The starting design was a 118-residue nanobody against a nuclear transport factor 2 family protein from a Chloroflexota bacterium, sitting across the target's helices and a neighbouring loop and strand.

Target sequence: MGKISLEDRFEIIDLCSVYNYTVDQADGVGWAATFTEDGVFAGPAGQAEGREALVAFCGQLAEAFPGGMHFTDNHLFELDGDTCNHKCFLDFKVPSPDGSVASILLGYEDVIVKVDGEWLFKRRDVVSVTGYGQSLPE

Starting design: QVQLQESGGGLVQAGGSLRLSCTTSGFTVSKDVLSWFRQAPGEEREFVGRIYPTGSLTRYADSVKGRFTISRDNAKNTFYLQMNSLKTEDTAVYYCAALHESSPYYYWGQGTQVTVSS

Binder CDR2 lay over target Val18 and Asp27, with Arg50 and Arg59 both salt-bridged to target Glu118. CDR1 and CDR3 met around target Val29, while the framework held target Asp116. Numbering is sequential along each chain, and every swap is in the binder. All structures and binding changes were computed by a predictive model, not measured.

## Mutant 1

L57W, R59V and Y106V came first. Leu57 had rested on target Val18 and Tyr106 on target Arg51, while Arg59 bonded to target Glu118 and the Glu11 backbone. Under these swaps, predicted affinity fell sharply. No reliable pose emerged, perhaps because valine could replace neither arginine bond.

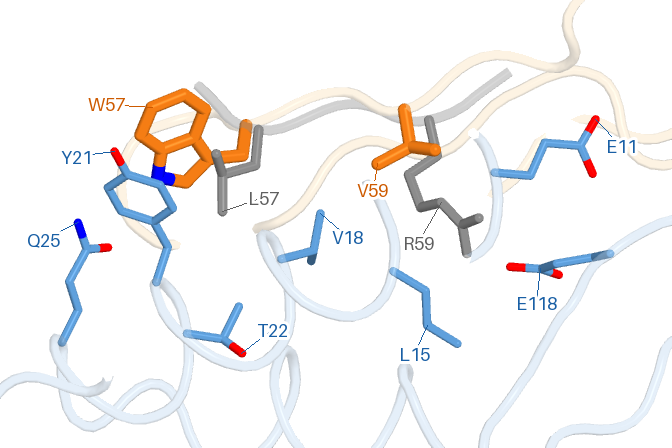
R59V and L57W (old side chains gray, new orange) near target Glu11, Val18 and Glu118 (blue). Each close-up shows one of several predicted models, with close polar atoms joined by dashes; the text follows the consensus of the predictions, so the two can differ.

## Mutant 2

K31T and H100T replaced a lysine that grazed target Val29 and a histidine without a steady contact. The computed verdict was a large gain, making this the parent sequence. Both threonines brushed Val29, and binder Glu101 gained packing against target Val55. Smaller side chains may have helped the loops settle.

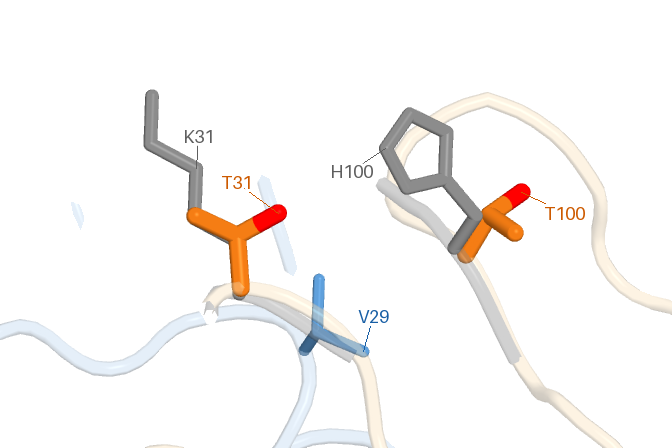
K31T and H100T beside target Val29.

## Mutant 3

P53L and S102N changed residues that leaned on target Asp27 and skimmed target Glu52, respectively. What they produced was tighter predicted binding, and both were carried forward. Leu53 still met Asp27, Asn102 had no stable partner, and binder Val33 and Thr54 lost contacts, so the interface did not explain the gain.

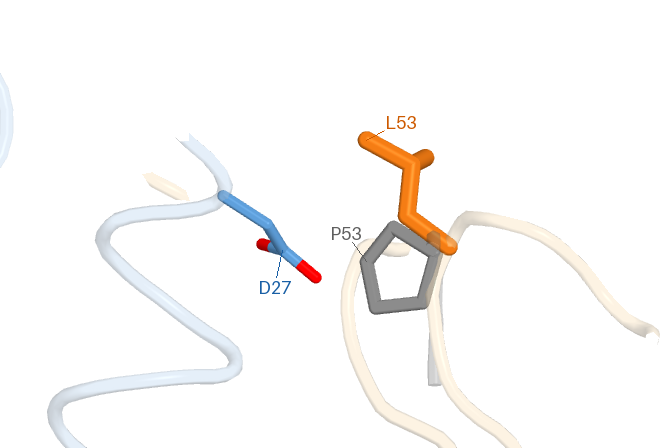
P53L beside target Asp27.

## Mutant 4

V33A and T100H altered two neighbours of target Val29, the valine packed against it and the threonine just within reach. This mutant was predicted to perform far worse than the parent sequence. It could not be placed confidently. Lost valine packing or the returning histidine could have been responsible.

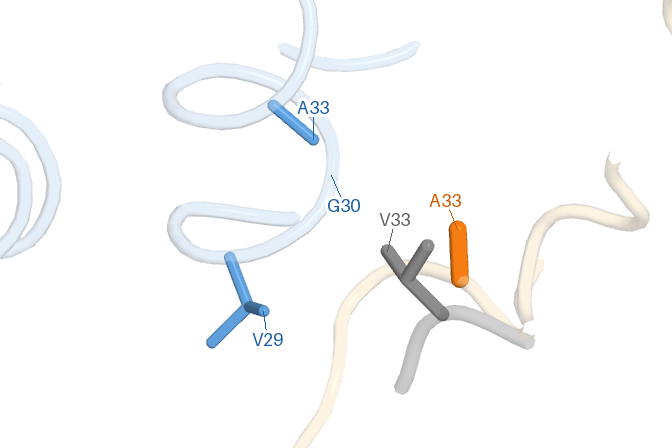
V33A laid onto the parent's pose, near target Val29, Gly30 and Ala33.

## Mutant 5

V33P came with Y52V. Val33 had touched target Val29, and Tyr52 had covered target Val18, Thr22 and Gly30. The computed call was greatly weakened binding, with no dependable pose. Proline may have distorted CDR1, or valine may have been too short to replace the ring.

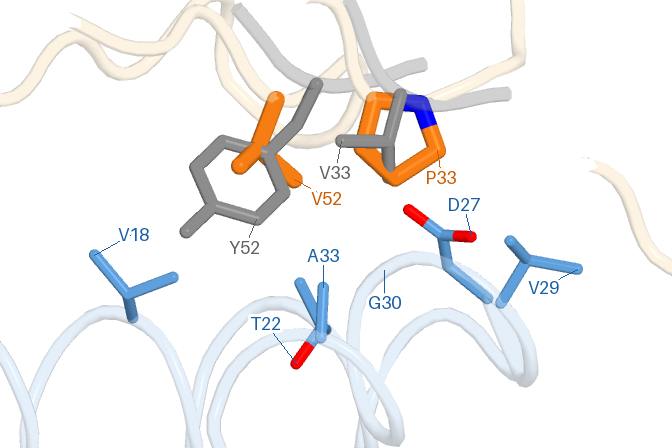
Y52V and V33P near target Val18, Thr22, Val29 and Gly30.

## Mutant 6

Y52Q and R59F removed that same ring and the arginine bonded to target Glu118 and the backbones of target Glu11 and Trp119. Under this pair, modelled affinity dropped steeply. The pose was uncertain, plausibly because glutamine offered less flat packing surface and phenylalanine no side-chain hydrogen bonds.

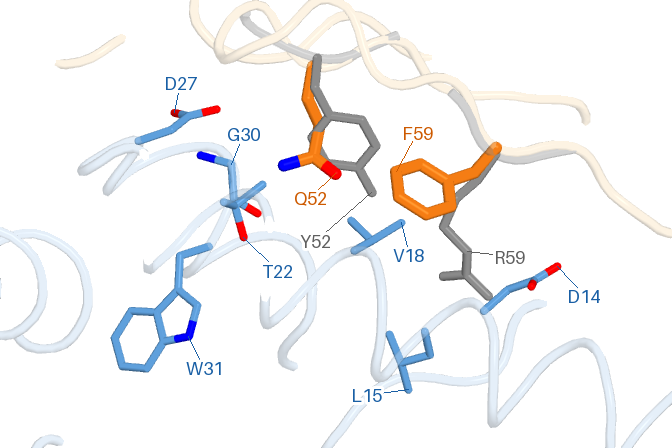
R59F and Y52Q laid onto the parent's pose, near target Leu15, Val18 and Thr22.

## Mutant 7

D32I, L53P and G55P were combined. Asp32 had grazed target Val29, Leu53 had rested on target Asp27, and Gly55 had no steady partner. The predicted verdict was a gain, and this became the parent sequence.

Pro53 kept the Asp27 contact, Pro55 brushed target Gln25, and Ile32 made no lasting contact. Binder Thr54 gained hydrogen bonds to Asp27, and binder Val33 again met target Ala33. The prolines may have stiffened CDR2 in a useful shape, though no swap was isolated.

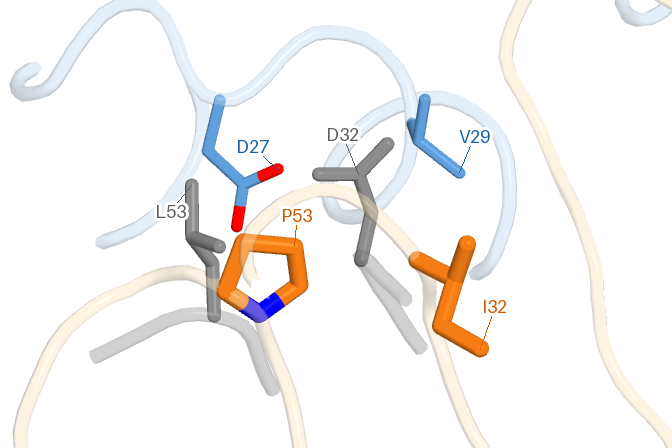
L53P and D32I near target Asp27 and Val29.

## Mutant 8

Y52M, T54V and L99G replaced the ring over target Val18, the threonine bonded to target Asp27, and the leucine against target Ala33 and Arg51. What they produced was far weaker predicted binding, without a trustworthy pose. Losing a hydroxyl along with so much packing was probably too costly.

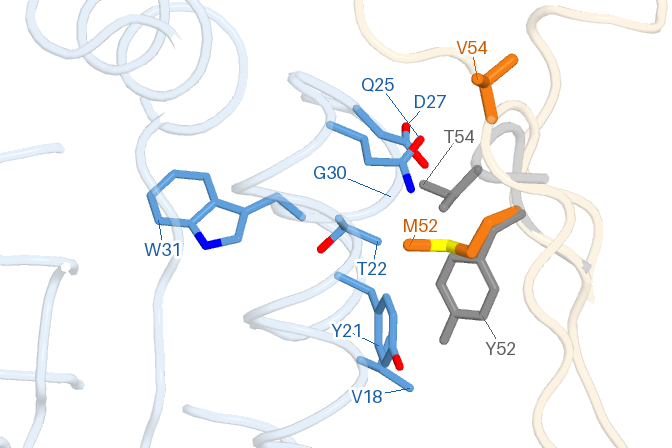
Y52M and T54V laid onto the parent's pose, near target Val18, Gln25 and Asp27.

## Mutant 9

V33Y and R50Y changed the valine against target Val29 and Ala33 and an arginine paired with target Glu118. In the prediction, this mutant fared far worse than the parent sequence. No convincing pose formed, which could reflect crowding at position 33, the missing salt bridge, or both.

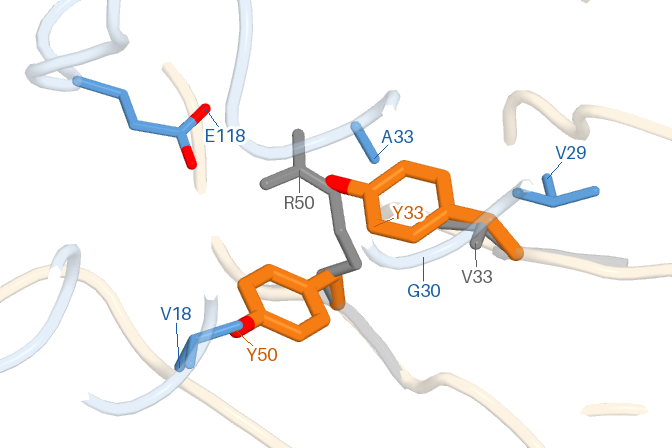
V33Y and R50Y laid onto the parent's pose, near target Val29, Ala33 and Glu118.

## Mutant 10

T54A accompanied S103R. Thr54 had packed against target Gln25 and bonded to target Asp27, while Ser103 skimmed target Glu52. The modelled call was weakened binding. Neither new residue held a steady contact, and binder Pro104 lost its backbone hydrogen bond to target Arg51. New packing by binder Asp62 and Glu101 apparently could not offset the lost bonds.

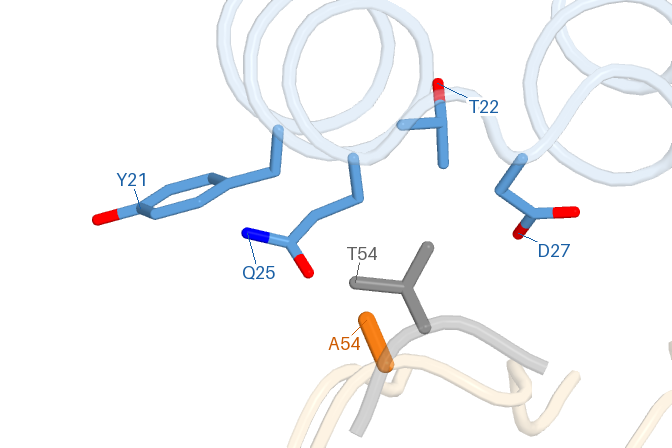
T54A near target Gln25 and Asp27.

## Mutant 11

V33A was paired with Y106D. Val33 had sat against target Val29 and Ala33, while Tyr106 only grazed target Arg51. Under these swaps, predicted affinity rose, and both entered the parent sequence.

Asp106 formed a salt bridge with Arg51, the likeliest source of the gain, although binder Pro104 lost its bond there. The new alanine touched the target only lightly, but binder Pro53 and Leu99 now packed against Val29. Alanine's tolerance here suggested that T100H had hurt mutant 4, though the backgrounds differed.

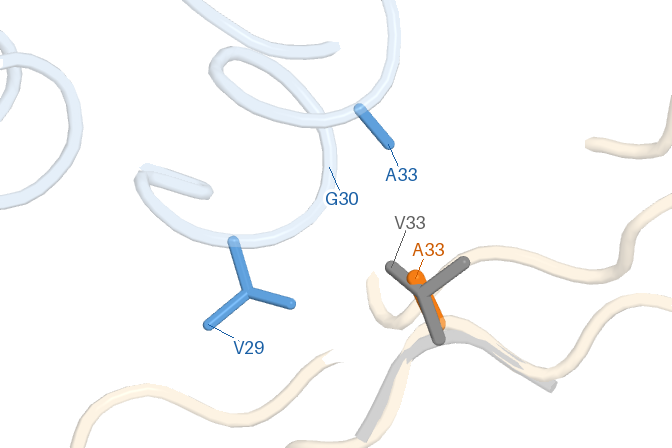
V33A near target Val29, Gly30 and Ala33.

## Mutant 12

A33F and P53H replaced that lightly touching alanine and the proline against target Asp27 and Val29. The computed verdict was a large loss, with no settled pose. Two larger rings may not have fitted around Val29.

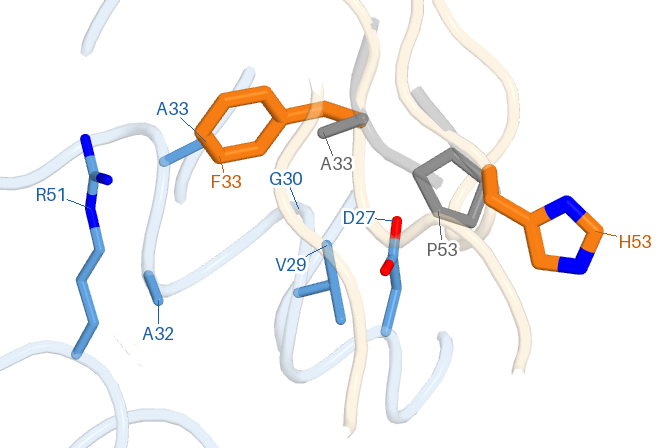
P53H and A33F laid onto the parent's pose, near target Asp27, Val29 and Ala33.

## Mutant 13

R50G and L99I removed a salt bridge to target Glu118 and reshaped the leucine against target Val29 and Arg51. What followed was much weaker predicted binding and no reliable placement. The lost charge seemed the likelier cause, but isoleucine's branching could also have mattered.

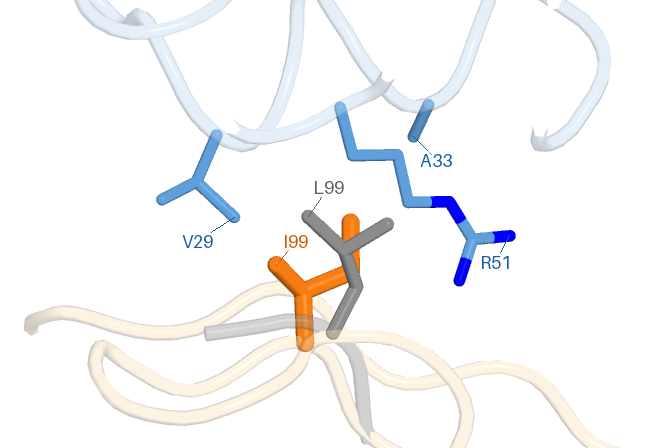
L99I laid onto the parent's pose, near target Val29, Ala33 and Arg51.

## Mutant 14

P53Y and R59L changed the proline on target Asp27 and Val29 and the arginine contacting target Glu11, Leu15, Glu118 and Trp119. This mutant was predicted to do far worse than the parent sequence. Its pose was unresolved. Leucine could make none of arginine's polar bonds, and the tyrosine may have added crowding.

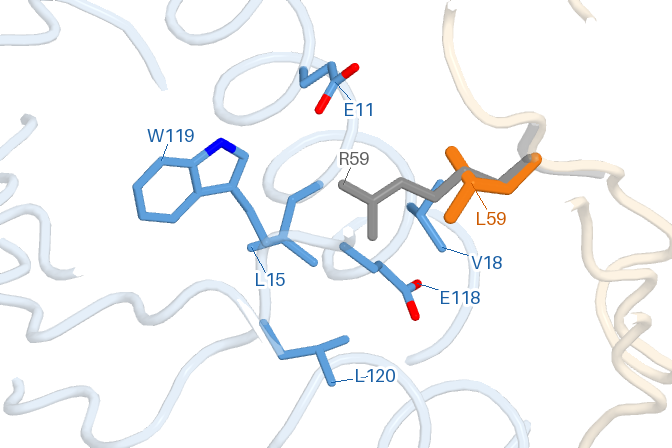
R59L laid onto the parent's pose, near target Glu11, Leu15, Glu118 and Trp119.

## Mutant 15

I32V, L99Q and D106Y came together. Ile32 had brushed target Val29, Leu99 had packed against target Val29 and Arg51, and Asp106 had paired with that arginine. The computed call was severely weakened binding.

Val32 had no steady contact, Gln99 touched the target only faintly, and Tyr106 merely grazed target Glu37. Binder Arg45 also lost packing against target Asp116. Giving up both packing and charge pairing at Arg51 probably drove the decline.

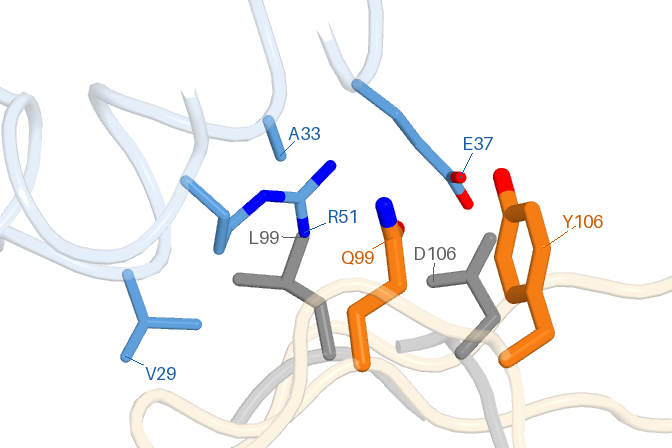
L99Q and D106Y near target Val29, Glu37 and Arg51.

## Mutant 16

I32S and T54K replaced the isoleucine skimming target Val29 and the threonine engaging target Gln25 and Asp27. Under this pair, predicted affinity fell a long way. Ser32 still brushed Val29, while Lys54 lay against Asp27 without hydrogen bonds or a salt bridge. An opposite charge apparently could not replace threonine's fit, though I32S may have contributed.

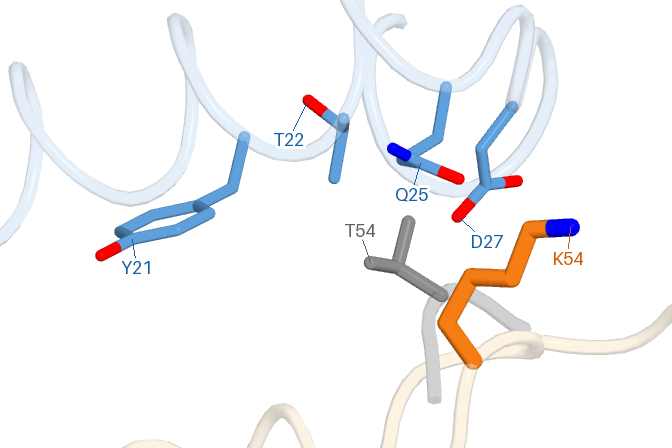
T54K near target Gln25 and Asp27.

## What the predictions favored

Mutant 11 was best overall, with a confident modelled interface and far better predicted binding than the start. It carried K31T, D32I, V33A, G55P, H100T, S102N and Y106D, with position 53 back at proline.

Final design: QVQLQESGGGLVQAGGSLRLSCTTSGFTVSTIALSWFRQAPGEEREFVGRIYPTPSLTRYADSVKGRFTISRDNAKNTFYLQMNSLKTEDTAVYYCAALTENSPYDYWGQGTQVTVSS

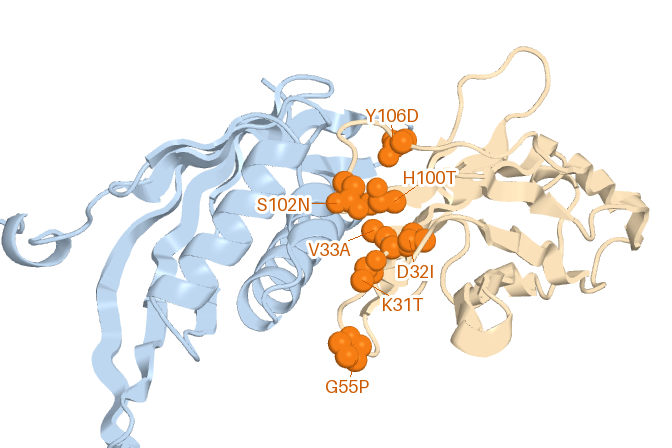
The whole final complex, with the target pale blue, the binder pale orange and side chains that differ from the start as orange spheres.

The predictions favored well-placed charge pairs: binder Arg50 and Arg59 with target Glu118, and binder Asp106 with target Arg51. Framework Phe37, Arg45 and Phe47 held target Asp116, and framework Lys65 paired with target Asp14, but these were never varied.

Over the target's helices, the preferred binder had aromatic Tyr52 and aliphatic Leu57 on target Val18, Pro53 and Leu99 on target Val29, and a small hydrogen-bonding Thr54 at target Asp27. It also kept position 33 small and threonine at 100.

The swaps to avoid, by these predictions, were aromatics or proline at binder position 33 and replacements of Arg50, Tyr52, Thr54, Arg59 or Leu99. Every mutant combined swaps, so each single-position preference remained an inference.